The target is a type II toxin-antitoxin system RelE/ParE family toxin from Pseudorhizobium.

Target sequence: MAPRPILFSRLARHDLMNIWEWVATTSGDARASLVLSAIERGIFRLKDYPYLGPAKPEIAADARMLVVQRWLVLYTASDADIRIVRVVDGALDQDIIEWTTDFP

Starting nanobody, numbered sequentially along the chain: QVQLVESGGGLVQPGGRLRLSCAASGFTSSILLIQWYRQSPGTERELVAAIWAFSGNTDYGDSVKGRFTISRDNAKTTVYLEMNSLKPEDTATYYCSAISFVPDYWGRGTQVTVSS

In silico complex, binder last:
């Protein structure tokens, strides 16, 4: 039986790149790597606990949100996969978060 | 651009071992996740193992848990798949793949054949 893959939308990849660059510029590469490591550890938990993040239908019908430190991991979960849609700053107004289905 | 080159495949007897390598070049600092997949003729591609670039967390397909180990070197340019207790059903072309900040990348594959 194949494991449940974790997939990243194009916007989520861009989100992670921006987080890395922002932290690296303000606090150095080592700190940026630690932040990315924390986000990855949070996402990794979804392999075993796909519904850990509560449902957020106000964002999108299938949306779930996992909080990792200051970051919000917006995702969907199904028997087939875990889809990471966005990774955003928790201070961001949730009403302006753009939801996407654009996965590579 | 990232390039991935697999090596280390070959013919082994049941119960044998092999070590596959996936050498990455280019903008490897953009990599989030490196995965090994395998595919036999007439079957769908199967995820075998994954290693997360920043956390170092690893994951394995059920059929290989306890027998295969994914790891990477300290320079973070090469990922390894240590395959122990090999069985005929492990016969496949093995591919490494990288999820990056940019698009996904795939290697060309390396053949592993487990036969008496």
């Amino acid at each position: 039986m194949a494991p449940r893959p974790i997939l990243f939308s194009r916007l989520a990849r861009h989100d992670l790149m921006n987080i890395w660059e922002w932290v690296a510029t303000t606090s150095g590469d080592a700190r940026a790597s630690l932040v990315l490591s924390a986000i990855e550890r949070g996402i990794f938990r979804l392999k075993d606990y796909p519904y850990l993040g509560p449902a957020k239908p106000e964002i999108a019908a299938d949306a779930r949100m996992l909080v990792v430190q200051r970051w919000l991991v917006l995702y969907t979960a199904s028997d087939a996969d875990i889809r990471i849609v966005r990774v955003v700053d928790g201070a961001l107004d949730q009403d302006i978060i753009e939801w996407t289905t654009d996965f590579p | 651009q990232v390039q991935l080159v697999e090596s280390g495949g070959g013919l082994v007897q049941p119960g044998g071992r092999l070590r596959l390598s996936c050498a990455a070049s280019g903008f490897t600092s953009s990599i989030l996740l490196i995965q090994w997949y395998r595919q036999s003729p007439g079957t769908e591609r199967e995820l075998v193992a994954a290693i997360w670039a920043f956390s170092g967390n690893t994951d394995y397909g059920d059929s290989v848990k306890g027998r295969f180990t994914i790891s990477r070197d300290n320079a973070k340019t090469t990922v390894y798949l240590e395959m122990n207790s090999l069985k005929p059903e492990d016969t496949a072309t093995y591919y490494c793949s990288a999820i990056s900040f940019v698009p996904d990348y795939w290697g060309r594959g390396t053949q592993v054949t487990v036969s008496s």

All structures and binding outcomes here were predicted by computer rather than measured.

The first mutant carried F101L in the binder's CDR3, where the phenylalanine lay against the target's helical residues L16 and M17. With F101L in place, the target was predicted to be engaged less well than by the starting design. The leucine kept M17 but lost L16, which suggested that this hydrophobic patch needed the reach and broad face of a ring.

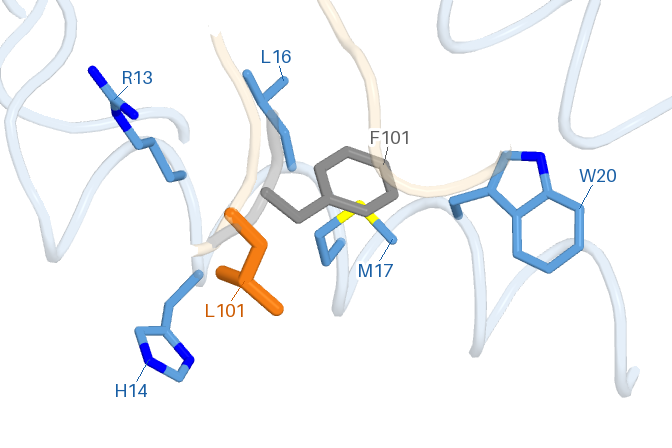
F101L near target L16, M17 and W20, with the old side chain gray, the new one orange and target residues blue. The close-ups each come from a single predicted structure, whose polar contacts are dashed; the text counts only contacts that most of the models share.

The next mutant paired L32W in CDR1 with P103D in CDR3. The leucine had rested on target L16, and the proline had only grazed target R13. So modified, the binder was predicted to bind less readily. W32 reached the target's F8 and R13 as well as L16, while D103 formed a salt bridge with R10 and a backbone hydrogen bond to R13, replacing one from binder V102. Added contacts did not explain the decline, and neither mutation could be singled out.

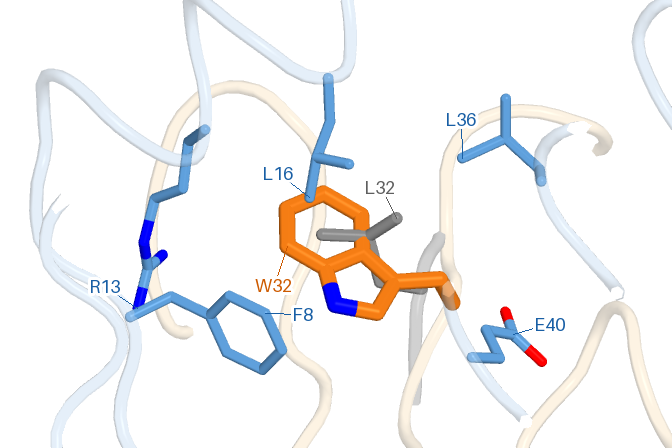
L32W near target F8, R13 and L16.

F54W in CDR2 was then combined with F101L. The binder's F54 lay among target W20, S33, L36, S37 and E40, with a backbone hydrogen bond to E40, while F101 covered L16 and M17. The computed effect on binding was unfavorable. W54 lost S37, and L101 touched R13 and M17 but again missed L16. Since F101L had been a setback alone, this said little about the tryptophan.

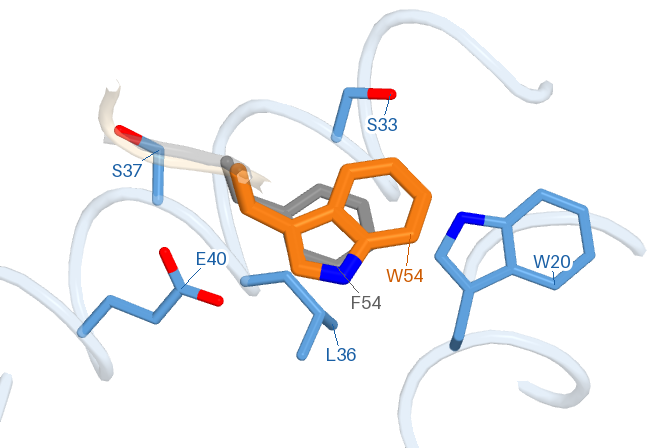
F54W near target W20, S33, L36, S37 and E40.

S100N changed a CDR3 serine that made a backbone hydrogen bond to target R13. In short, the prediction was for worse binding. The asparagine only brushed R13, and neighboring binder I99 came away from target F8. A larger side chain had probably shifted the loop, showing how a backbone bond can depend on side-chain size.

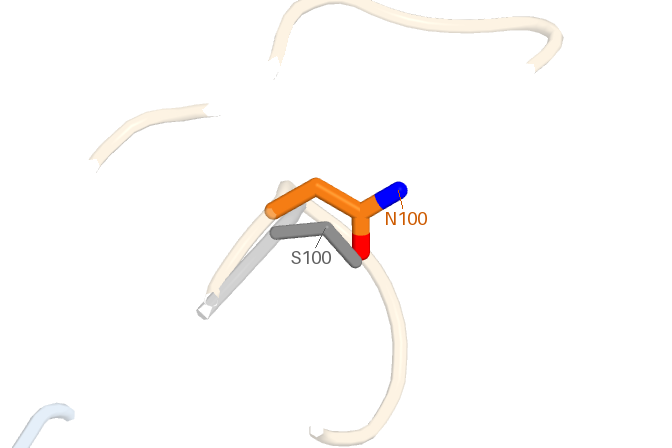
S100N, with no target residue close enough to be drawn.

F101E and D104E replaced the binder's ring over target L16 and M17 and lengthened the aspartate that formed a salt bridge with target R13. With both in place, modelled engagement was weaker than in the best design so far, still the starting nanobody. E101 found no stable contact, E104 lost the salt bridge, and binder V102 lost its bond to R13. A carboxylate likely suited the hydrophobic patch poorly, and keeping the charge at 104 had not preserved the pairing.

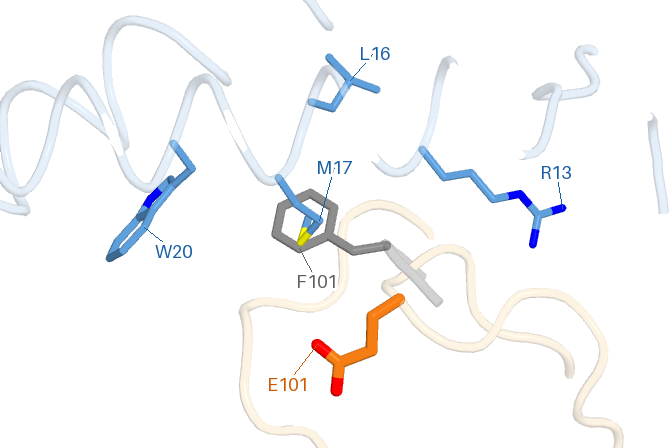
F101E near target R13, L16, M17 and W20.

L32K and D59Y altered the binder's leucine on target L16 and a CDR2 aspartate that formed a salt bridge with target K47. This binder was expected to bind far less readily. It could not be placed reliably on the target, so there were no contacts to interpret. Putting a charge beside L16 and removing the partner of K47 were both plausible causes.

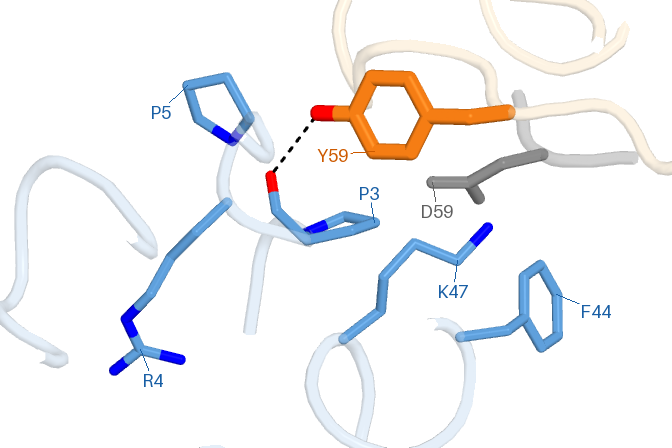
D59Y near target P3, F44 and K47.

L32W was next tried with S55T. Binder L32 touched target L16, while S55, in CDR2, sat against target S37 and made a backbone hydrogen bond to E40. The predicted effect was strongly unfavorable. W32 kept L16 and T55 added a hydrogen bond to E40, but in CDR3, I99 left target F8, and S100 and V102 lost their bonds to R13. Extra bulk at one or both positions may have tilted the binder.

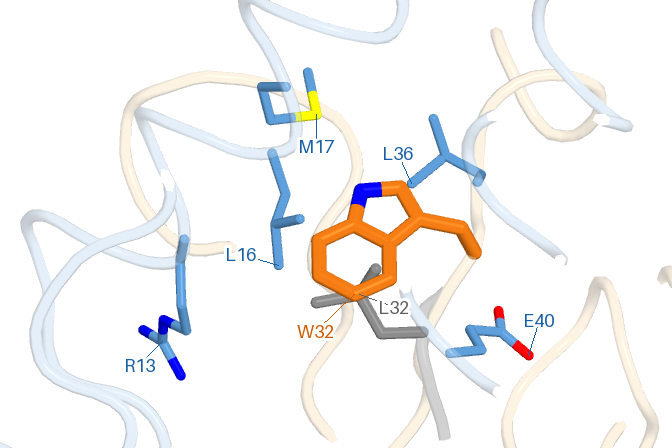
L32W near target R13, L16 and L36.

N57D gave a negative charge to a CDR2 residue lying against target F44. The verdict was likely better binding, and this mutant became the best design so far. D57 kept F44 and formed a salt bridge with target R41, while binder D62 gained contact with target M1. Aspartate is nearly the same shape as asparagine, so it probably added attraction without disturbing the fit.

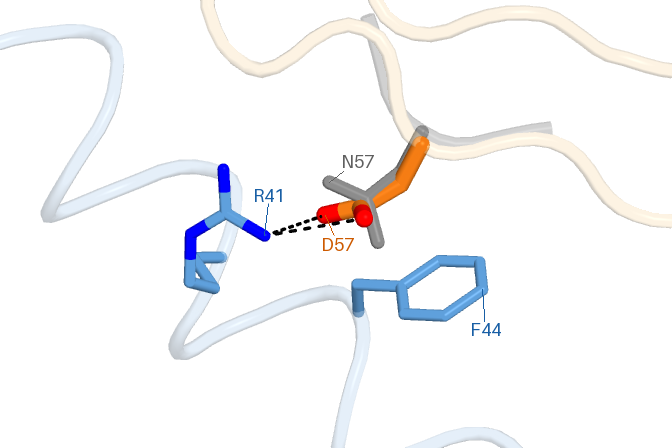
N57D near target R41 and F44.

On that background, D57N and S100T changed the binder's aspartate beside target R41 and F44 and its serine bonded to target R13. With these in place, the target was predicted to be engaged less well than by the best design so far. N57 kept F44 but lost the salt bridge. T100 barely reached R13 and binder I99 left target F8, just as with S100N, again suggesting little room at 100.

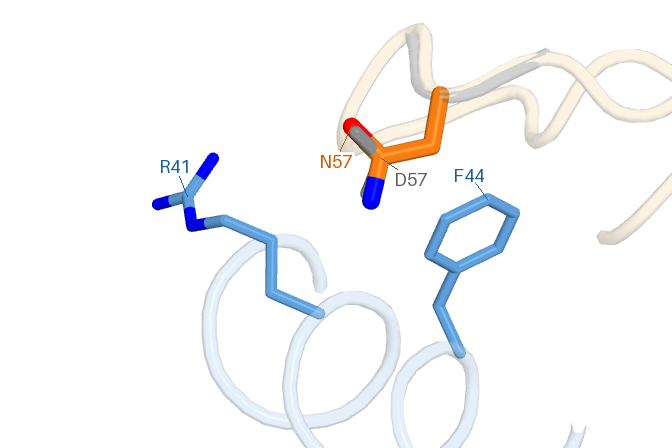
D57N near target R41 and F44.

F54Y and P103G came next. Binder F54 occupied the site formed by target W20, S33, L36, S37 and E40, and P103 only skimmed R13. The binder was now predicted to bind more readily, and both mutations were carried forward. Y54 kept the phenylalanine's contacts, G103 took over the backbone bond to R13 from V102, and binder A53 gained one to E40. Tyrosine preserved the ring and glycine may have relaxed CDR3, but their contributions could not be separated.

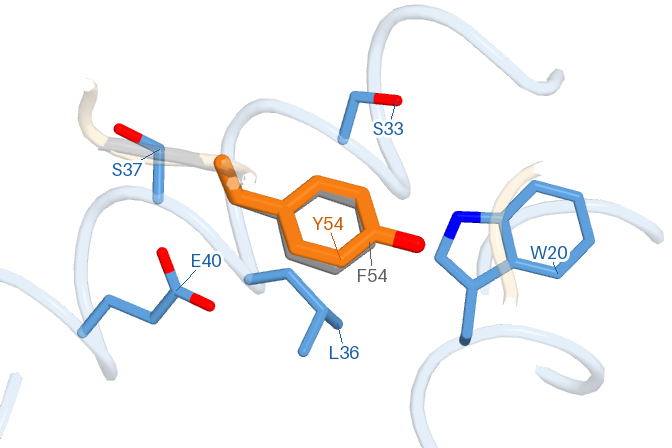
F54Y near target W20, S33, L36, S37 and E40.

A53E and F101E introduced acids at the CDR2 alanine bonded to target E40 and at the phenylalanine that now touched target L16, M17 and W20. The modelled effect on binding was highly unfavorable. E53 lost the backbone bond, E101 kept only M17, and binder S55 slipped off target S37. Repulsion from E40 and loss of hydrophobic cover probably both contributed.

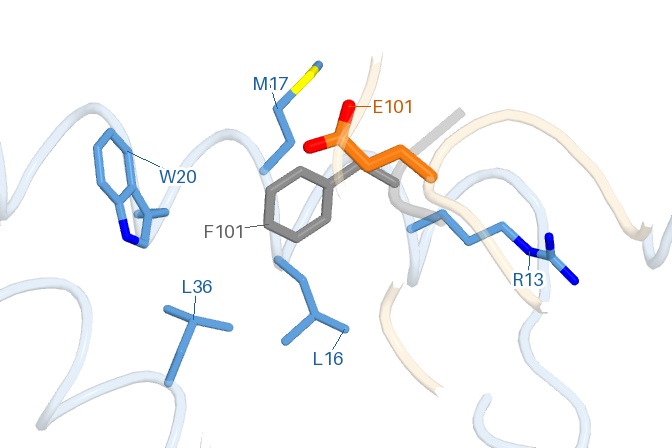
F101E near target L16, M17 and W20.

Y54T and D57G shrank the binder's ring between target W20 and E40 and its aspartate on target F44, which by now showed no salt bridge to R41. The outlook was for much worse binding. T54 gained a hydrogen bond to E40 but lost W20, G57 hardly met F44, and binder W52 lost target I6. The added polar bond apparently could not repay the lost packing.

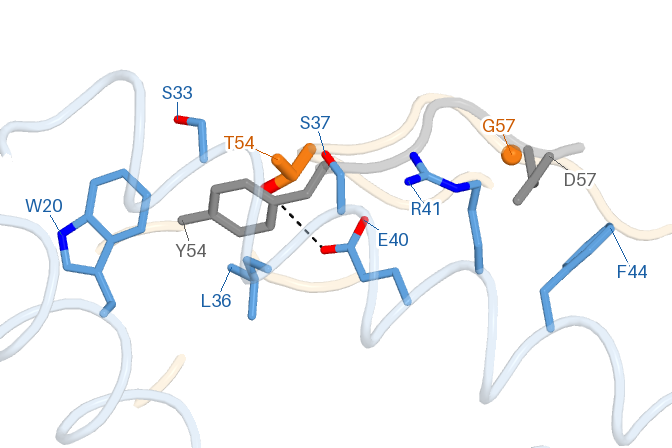
Y54T and D57G near target W20, E40, R41 and F44.

L32P and Y54V replaced the binder's leucine on target L16 and the tyrosine spanning target W20 to E40. With this pair, predicted engagement fell far below that of the best design so far. No dependable bound arrangement emerged. Proline might have distorted CDR1, and valine was probably too short to do the ring's job, but neither was tested alone.

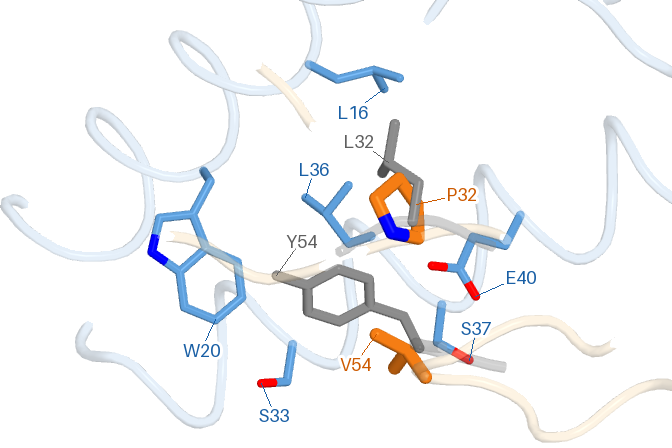
L32P and Y54V near target L16, W20, L36 and E40.

V102S changed a CDR3 valine in marginal contact with target M17. The binder was expected to bind about as before, and the valine was retained. The serine made no lasting contact, suggesting that this side chain contributed little even though its neighbor F101 mattered.

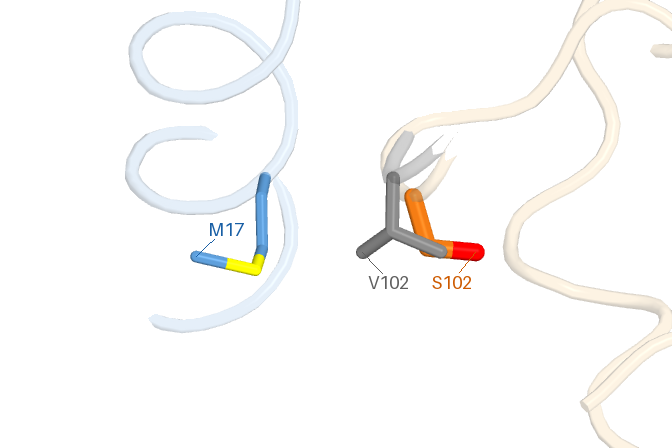
V102S near target M17.

S55Q lengthened the binder serine that lay against target S37 and R41 and made a backbone bond to E40. The computed effect was strongly unfavorable. Glutamine kept the E40 bond and the R41 contact and hydrogen-bonded to S37, but binder A53 lost its backbone bond to E40. Together with the S55T mutant, this hinted that CDR2 needed a small residue here to sit close to the helix.

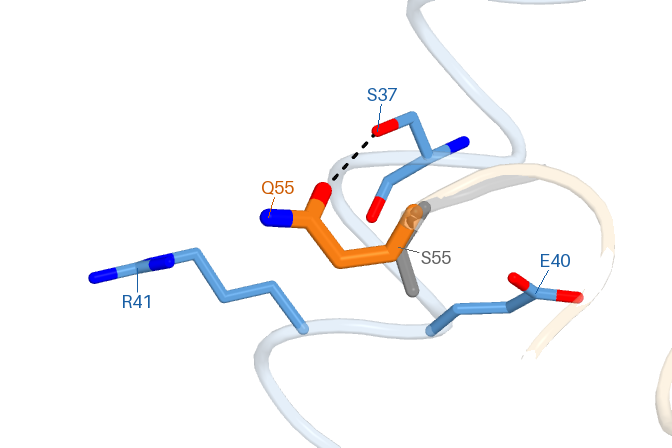
S55Q near target S37, E40 and R41.

Y54D and F101W changed the binder's two rings beside target W20, of which Y54 also touched E40 and F101 also covered L16 and M17. The forecast was much worse binding. The complex could not be modelled with confidence. Trading a ring for a negative charge near E40 was a likely liability, although the larger tryptophan might also have fitted poorly.

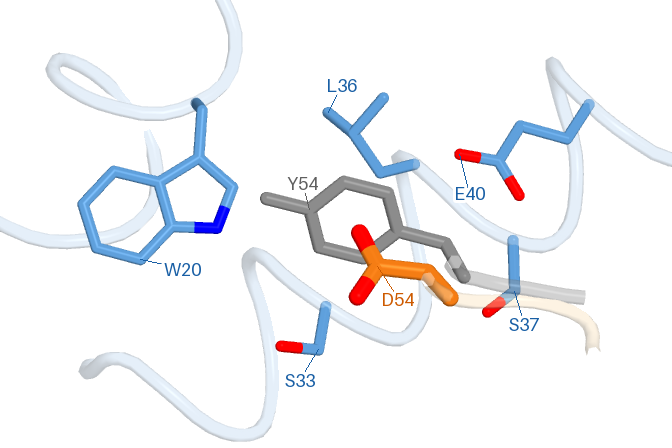
Y54D near target W20, L36 and E40.

A53H and T58I were both in CDR2, where the alanine made a backbone bond to target E40 and the threonine lightly touched target F44. With both in place, the target was predicted to be engaged better than by the best design so far, and both were kept. H53 and I58 made the same contacts as their predecessors. Elsewhere, binder L32 gained target F8 and Y54 hydrogen-bonded to W20, while contacts with target M1 and P3 faded. The benefit may have come from reseating the loops, with neither mutation individually credited.

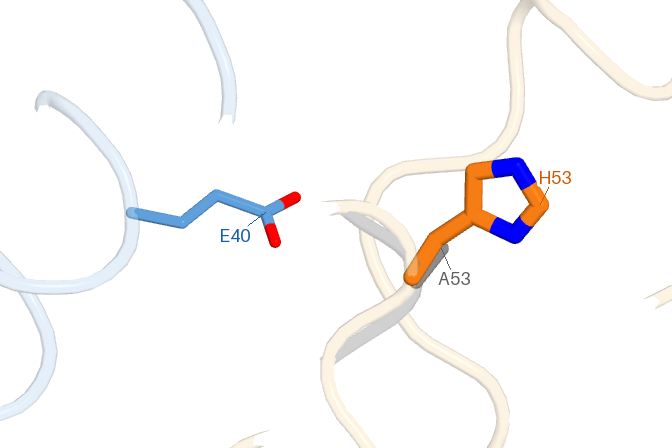
A53H near target E40.

L32F enlarged the binder leucine now resting on target F8 and L16. The resulting binder was predicted to bind less readily. Phenylalanine kept both contacts, but binder S29 left target W20, Y54 lost a backbone bond to S37, and S55 lost its packing against E40. The ring probably nudged the neighboring loops away, consistent with both L32W mutants.

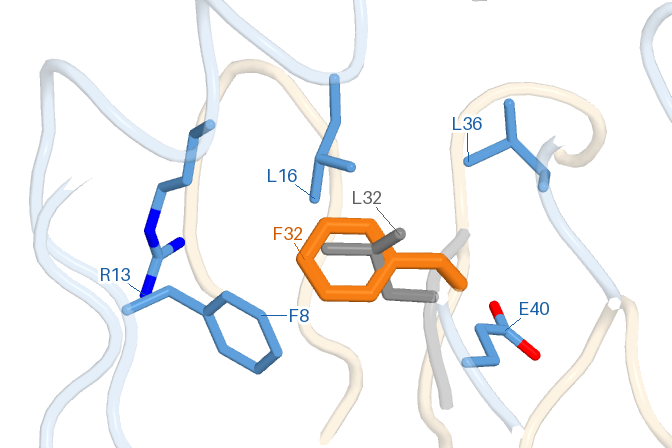
L32F near target F8, R13 and L16.

W52K replaced the CDR2 tryptophan that bridged the target's strand residues I6 and F8 and its helical E40, I43 and F44. The predicted effect was severely unfavorable. Lysine kept only E40 and F44, and although binder D57 regained its salt bridge with R41, binder S29, Y54 and S55 all lost contacts. A slender, charged chain presumably could not cover this broad, mostly hydrophobic surface.

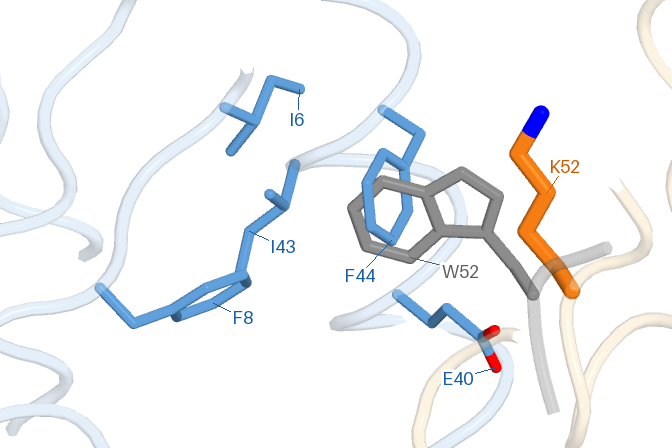
W52K near target I6, F8, E40, I43 and F44.

The best design overall carried A53H, F54Y, N57D, T58I and P103G. It had a confidently modelled interface and was predicted to bind far better than the starting nanobody.

Final sequence: QVQLVESGGGLVQPGGRLRLSCAASGFTSSILLIQWYRQSPGTERELVAAIWHYSGDIDYGDSVKGRFTISRDNAKTTVYLEMNSLKPEDTATYYCSAISFVGDYWGRGTQVTVSS

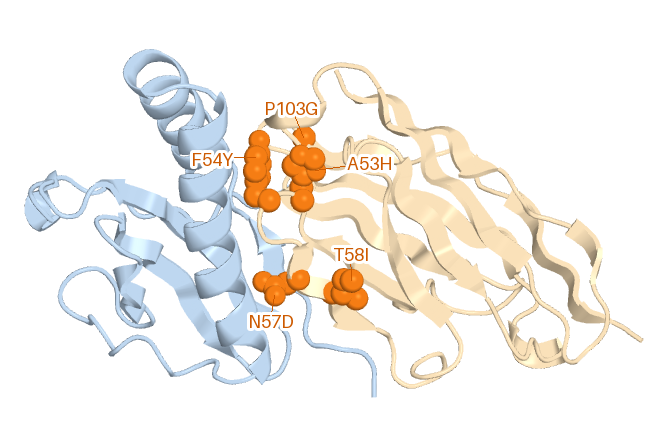
The whole final complex, with the target pale blue, the binder pale orange and side chains that differ from the start as orange spheres.

For this target, the predictions favored aromatic side chains at three binder positions: tryptophan at 52 over target I6, F8, I43 and F44, tyrosine or phenylalanine at 54 between target W20 and E40, and phenylalanine at 101 over target L16 and M17. Around these, they favored modest size, with leucine at 32 against target F8 and L16, and serines at 55 and 100, where backbone bonds engaged target E40 and R13.

Aspartates suited the target's basic residues, with binder D59 pairing with K47, D104 with R13, and D57 lying near R41, although that last salt bridge was absent from the final model. Binder H53, I58 and G103 were favored only as parts of paired mutations, and position 102 tolerated serine.

The predictions argued against shrinking or charging the aromatic anchors, placing acids beside target E40, and adding bulk at binder positions 32, 55 or 100. A new local contact was often accompanied by losses elsewhere, so the favored designs were those that kept all three loops seated together.